# Shaping a minibinder for a mycobacterial monooxygenase

The target is an antibiotic biosynthesis monooxygenase from Mycobacterium.

Target sequence: MSVTVILELRFKPEEVAAGRELMGRALQDTRAFDGNLRTDVLIDEDDEAHWLIYELWESVDADEAYRRFRAGEGKLTQLPPLLAAPPVKTRYTTSDV

Starting binder sequence: SKEEKVRATISALENVKKAASGNPEIRRLVNEFIAKLKKLGLGIPNREAQEFMQRVFDLAKKDPETNKAFWDFFDAYAPVV

Predicted complex (target, then binder):
Amino acid sequence: MSVTVILELRFKPEEVAAGRELMGRALQDTRAFDGNLRTDVLIDEDDEAHWLIYELWESVDADEAYRRFRAGEGKLTQLPPLLAAPPVKTRYTTSDV
Amino acid sequence: SKEEKVRATISALENVKKAASGNPEIRRLVNEFIAKLKKLGLGIPNREAQEFMQRVFDLAKKDPETNKAFWDFFDAYAPVV
């Protein structure tokens, strides 16, 4: 069963350009990762430093395999210095309401 | 494994305490979260975990060594992107 992940990022205002560059490269890996069905970057109209990354994964297992990749070989060591807050990750199931 | 992740997370939190030895608020928050990890493992409610991470992030960013230890903990517990 597919799952949706919403990842909230808050960049330091002076680091937005660096954040766009880093995430542009990082999300190529995300979109190519086995089980990723869709990944969109949503940027707050009132604050370009505030992003939501919408991710659709084919299963919980696919999401968890991807997170293990980011905990190890795929770690984004350049990301923490750009952030004004720790990322927030929330996983959802889809409803037919 | 989930047990390995909990063990690695607790180890990383011990490093946060060592780096922040002069900050009793960080020590209190970290000890409380370790106790939750021992009781609930990875079943800690997301809101509680996020509140903990935000509070320690704000306190830790003032000191480079504590900030690095915080991000090591974050990578063990809640790796993202």

All structures here, and all gains, losses and ties, are computed rather than measured.

## Helices 3 and 4 and the binder's tail

Q: Trial 1 makes N46F/F57D/F74E in the starting binder, our first baseline. N46 grazes target K89 and T90, F57 lies on target A84, A85 and P86, and F74 covers target P86 and P87. Does this help or hurt predicted binding?

A: It hurts badly, and the variant cannot be placed on the target with confidence. Putting acids against a nonpolar loop is a plausible cause, though the changes cannot be judged separately.

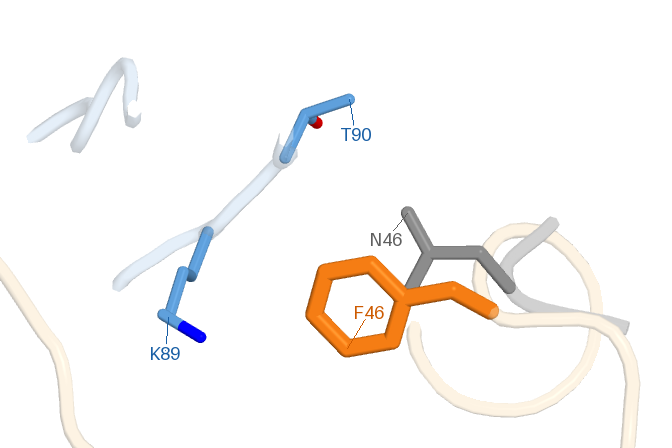
N46F is shown near target K89 and T90, with the variant laid onto the earlier pose, the old side chain gray, the new one orange and target residues blue. Only one of the repeated predictions is pictured each time, with dashes for its possible hydrogen bonds; some don't hold up in repeat predictions, and the text doesn't count them.

Q: Trial 2 tries N46Y/F74A/P79Y on the same baseline. N46 skims target K89 and T90, F74 rests on target P86 and P87, and P79, in the binder's tail, meets target R67 and A71. Is the variant predicted to bind less or more avidly?

A: Less avidly. Y46 reaches target T90 and Y79 keeps the proline's partners, but A74 makes no lasting contact. Binder V81 also trades target M23 for L79. Losing the ring at position 74 may outweigh anything the tyrosines add.

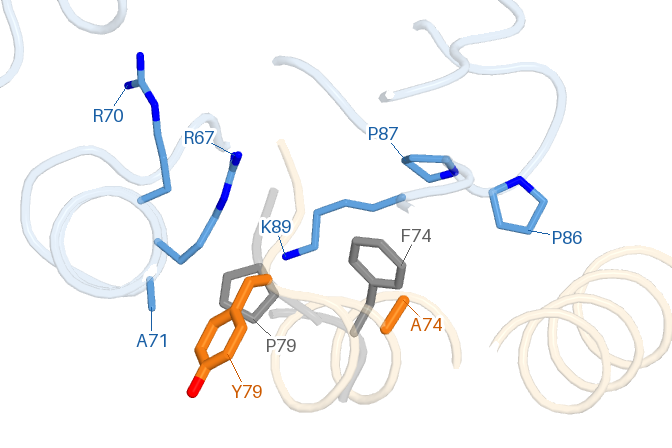
P79Y and F74A are shown with target R67, R70, A71, P86, P87 and K89.

Q: Trial 3 makes F74Y/D75F/V81A. F74 sits on target P86 and P87, and D75 forms a salt bridge with target K75. V81 touches target L7, M23 and L76, and its backbone hydrogen-bonds to target Y66. Does the variant show enhanced predicted affinity over the baseline?

A: Yes, enhanced, and it becomes the baseline. Y74 stays on target P87 and hydrogen-bonds to its backbone. F75 spreads over target K75, L76 and P80, while the A81 backbone bonds to target T30 and Y66. The added hydroxyl and broader nonpolar cover may together repay the lost salt bridge.

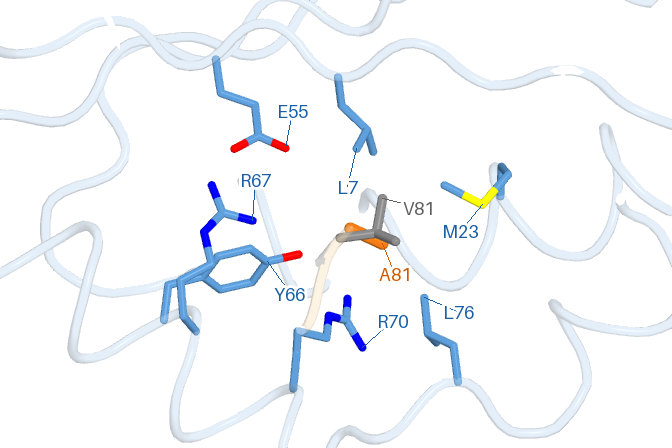
V81A is shown among target L7, M23, E55, Y66, R67, R70 and L76.

Q: Trial 4 makes A78Q in the tail, where the alanine has no regular target partner. Would this likely compromise the binder's hold?

A: Unlikely; the hold is predicted to tighten, and A78Q joins the baseline. Q78 lies against target K89, so the longer side chain probably spans a gap that alanine cannot.

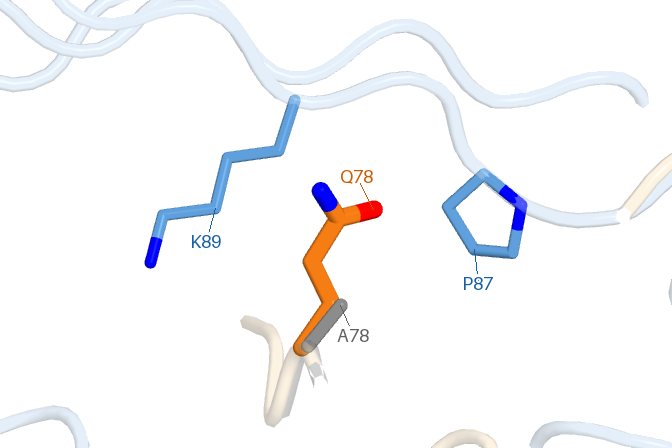
A78Q is shown beside target P87 and K89.

Q: Trial 5 makes F57W/Y74F/F75V. F57 covers target A84 to P86, Y74 rests on and bonds to target P87, and F75 meets target K75, L76 and P80. Can this be regarded as beneficial for modelled engagement?

A: No, it is strongly detrimental. W57 adds contact with target L83 and a hydrogen bond to the target's A84 backbone. However, F74 cannot bond to target P87, V75 reaches only target A71 and K75, and binder N46, P79 and A81 each lose contact. The losses seem to outweigh the tryptophan's extra reach, though its bulk could also contribute.

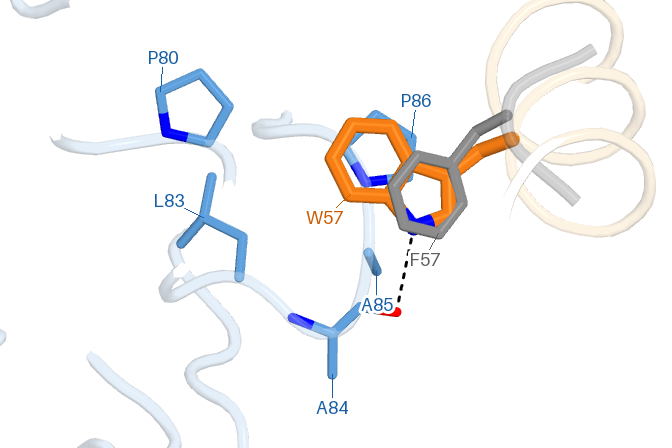
F57W is shown with target P80, L83, A84, A85 and P86.

## The contact face and its surroundings

Q: Trial 6 makes K68D on helix 4, where the lysine has no persistent target contact. Does it help or hurt predicted binding?

A: Neither, so the baseline keeps K68. D68 also stays clear of the target, which probably explains why reversing the charge matters so little.

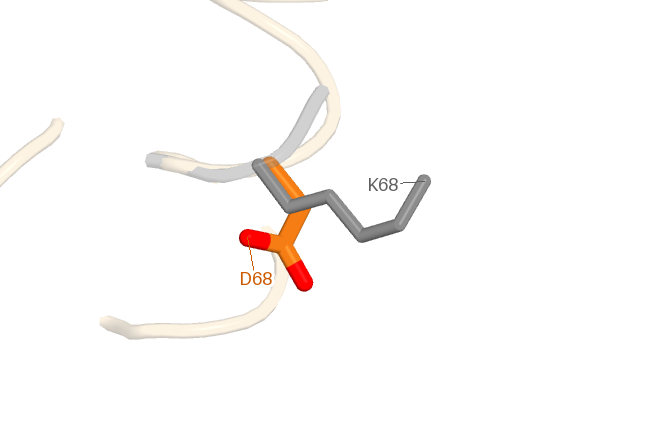
K68D is shown with no target residue close enough to draw.

Q: Trial 7 makes N46G/F75D/A81K. In this baseline, N46 hydrogen-bonds to the target's K89 backbone and T90. F75 covers target K75, L76 and P80, while A81 touches target L76 and bonds through its backbone to target Y66. Would you expect the variant to bind less or more avidly?

A: Far less avidly, by prediction, and the binder shifts position. G46 loses contact, D75 restores the salt bridge with target K75, and K81 meets target E64 while its backbone bonds to target R67. Binder W71, Q78 and P79 all lose contacts. The new polar pairings apparently cannot replace the earlier fit.

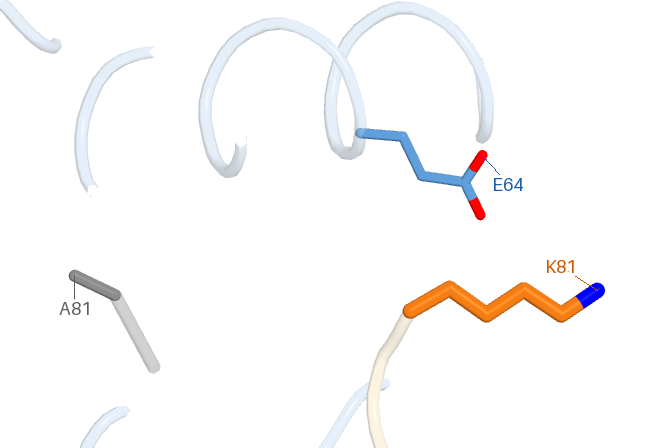
A81K is shown near target E64, with the old binder laid onto the new pose.

Q: Trial 8 makes Q54R/F75I/Q78R. Q54 leans on target P86, F75 on target K75, L76 and P80, and Q78 on target K89. Is computed affinity enhanced over the baseline?

A: No, greatly diminished. The arginines only brush target P86 and K89, and I75 retains only target K75. Isoleucine is nonpolar but may lack the ring's reach, and R78 could be repelled by the like charge of target K89.

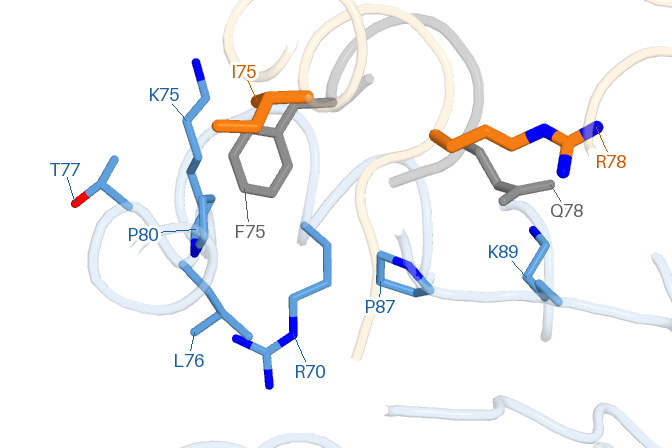
F75I and Q78R are shown with target residues including K75, L76, P80 and K89.

Q: Trial 9 makes I44V in a binder loop, at a residue with no sustained target contact. Would this likely compromise the hold?

A: Unlikely; the predicted hold stays about the same, and I44 is retained. V44 finds no partner either, so the trimmed carbon probably contributes little to the interface.

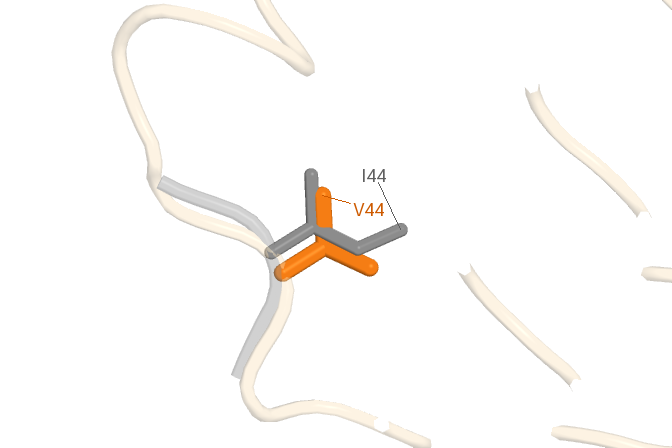
I44V is shown without target residues, as none is near enough.

## Facing the target's prolines and their neighbours

Q: Trial 10 makes Q50W on helix 3, where the glutamine rests against V88 in a target strand. Can this be regarded as beneficial for predicted engagement?

A: No, it is detrimental. W50 still meets target V88, and binder Y74 gains contact with target P86. The contacts do not explain the decline.

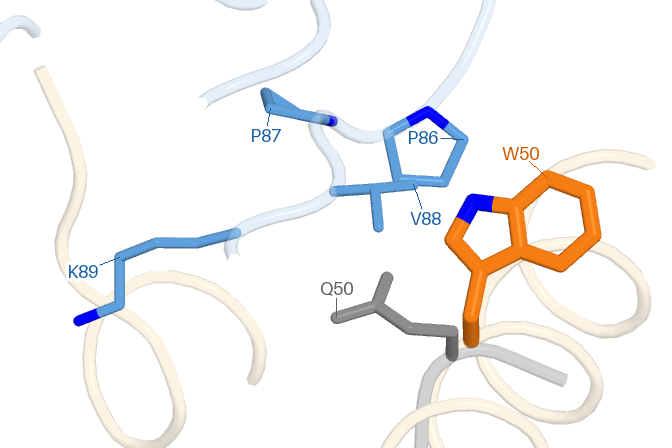
Q50W is shown beside target P86, P87, V88 and K89.

Q: Trial 11 makes Q50M/W71Y/Y74E. Q50 touches target V88, W71 spans target P80, L83, P86 and P87, and Y74 lies on target P87 and bonds to its backbone. Does this help or hurt computed binding?

A: It hurts greatly. M50 stays on target V88, but Y71 reaches only target P80 and P81, and E74 scarcely meets target P86 and P87. Binder N46 also loses its bond to target K89. Reduced aromatic cover over the proline-rich loop is a likely cause.

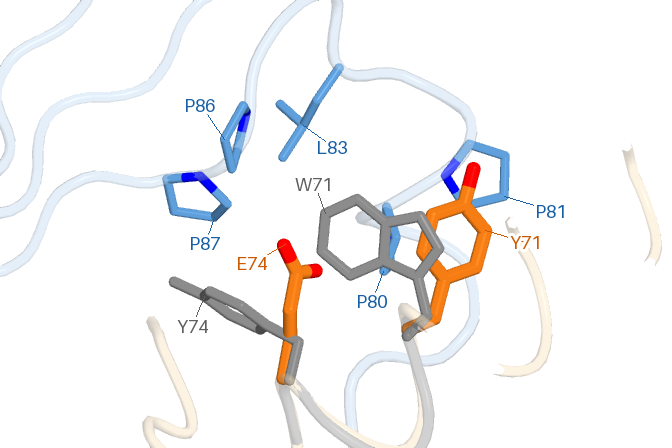
W71Y and Y74E are shown with target P80, P81, L83, P86 and P87.

Q: Trial 12 makes M53F/D58N/A76V. On helix 3, M53 just grazes target P86, while neither D58 there nor A76 on helix 4 has a steady partner. Is the variant predicted to bind less or more avidly than the baseline?

A: More avidly, and all three changes enter the baseline. F53 settles against target P86, while N58 and V76 remain out of contact. Aromatic faces suit proline rings, which makes F53 a tempting explanation, but this trial does not isolate it.

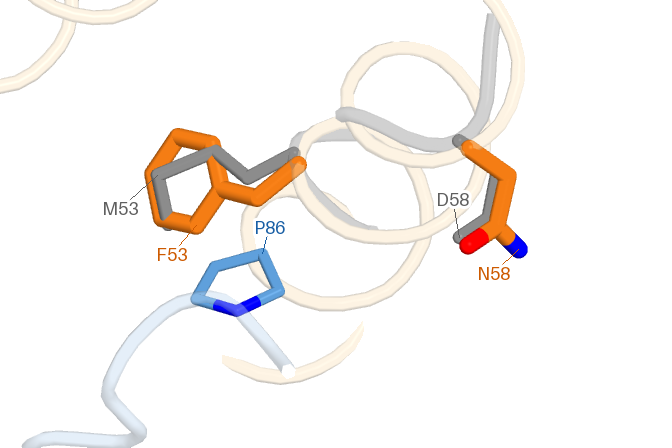
M53F and D58N are shown with target P86.

Q: Trial 13 makes F57M, replacing the helix 3 ring that lies across target A84, A85 and P86. Does the variant show enhanced predicted affinity?

A: No, diminished. M57 keeps target A85 and P86 but loses A84, although binder Q50 gains a bond to the target's P86 backbone. A flexible chain probably covers this stretch less fully than a flat ring.

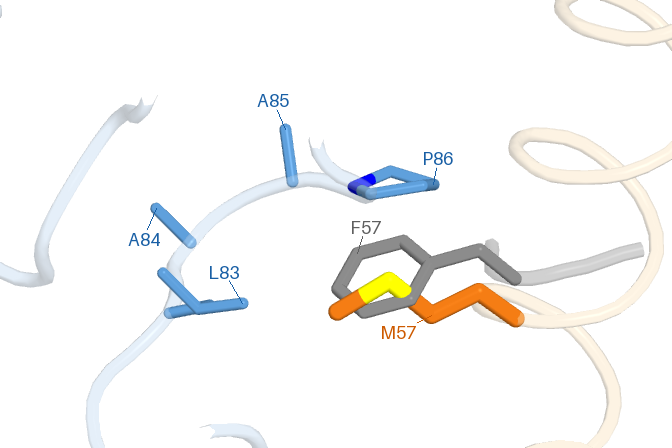
F57M is shown against target L83, A84, A85 and P86.

## Around target K75 and the binder's tail

Q: Trial 14 makes F75E on helix 4, where the ring now rests on target K75 and P80. Would this likely compromise the hold?

A: Yes, the modelled hold weakens. E75 forms a salt bridge with target K75 but leaves P80. Binder Q54 and F70 gain contact with target P86, while the tail loses links to target K89, L7 and Y66. This lone change suggests that nonpolar cover is worth more here than an exposed charge pair.

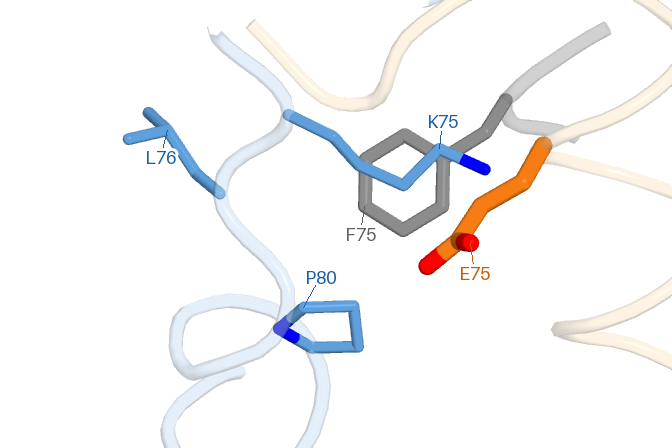
F75E is shown with target K75, L76 and P80.

Q: Trial 15 makes F70Y/F75Q/Q78Y. F70 brushes target P86, F75 covers target K75 and P80, and Q78 lies along target K89. Can this be regarded as beneficial for predicted engagement?

A: No, it is highly detrimental. Y70 remains marginal, Q75 keeps the same partners, and Y78 adds a bond to the target's K89 backbone. Binder P79 loses target R67, but the contacts hardly account for so large a drop.

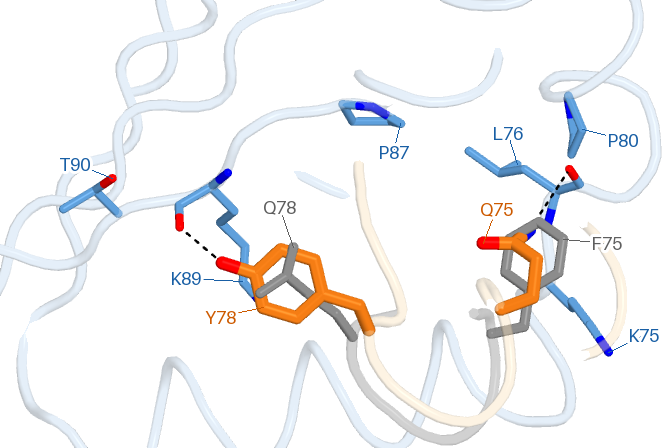
F75Q and Q78Y are shown with target K75, L76, P80, P87, K89 and T90.

Q: Trial 16 makes W71I/F75Q/V80W. W71 meets target P80, L83 and P87, F75 meets target K75 and P80, and V80 nestles against target L7 and P87. Does this help or hurt predicted binding?

A: It hurts severely, and no reliable bound arrangement emerges. Removing rings from helix 4 while crowding the tail may spoil the fit, but no single change can be blamed.

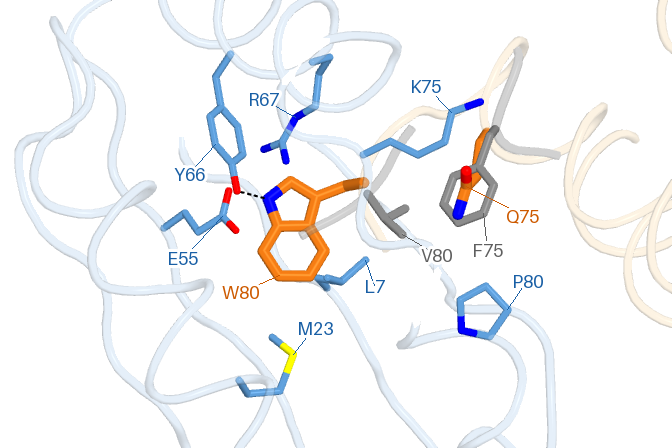
V80W and F75Q are shown with target L7, M23, E55, Y66, R67, K75 and P80.

## The whole interface

The best design comes from trial 12 and carries M53F/D58N/F74Y/D75F/A76V/A78Q/V81A. It is predicted to bind far better than the start, and its interface is modelled with confidence.

Final binder sequence: SKEEKVRATISALENVKKAASGNPEIRRLVNEFIAKLKKLGLGIPNREAQEFFQRVFNLAKKDPETNKAFWDFYFVYQPVA

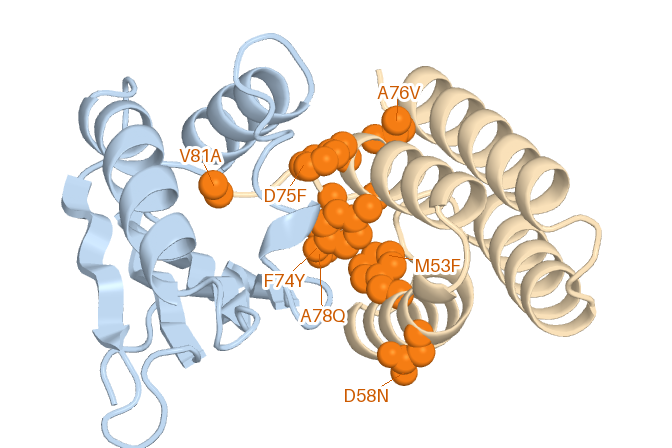
The final complex is shown with the target pale blue, the binder pale orange and the side chains that differ from the start as orange spheres.

The predictions favor aromatic cover over the target's proline-rich surface. Binder F53 lies on target P86, F57 on target A84 to P86, W71 on target P80, L83 and P87, and F75 on target K75 and P80. Binder Y74 offers target P87 both a ring and a hydrogen bond. Single changes support F57 and F75, while the evidence for the other rings comes from combinations.

Along the target's V88 to T90 strand, the predictions favor neutral polar side chains at binder N46, Q50 and Q78. The best design's tail ends in compact residues: P79 against target R67, R70 and A71, V80 against target L7 and P87, and A81 against target L76, with its backbone bonded to target Y66 and R67.

The predictions argue against swapping the interface rings for acidic or smaller side chains, even to gain a salt bridge, and against tryptophan at binder position 50. Arginine at binder position 78, tryptophan at 80 and lysine at 81 also call for caution, though each appears only alongside other changes.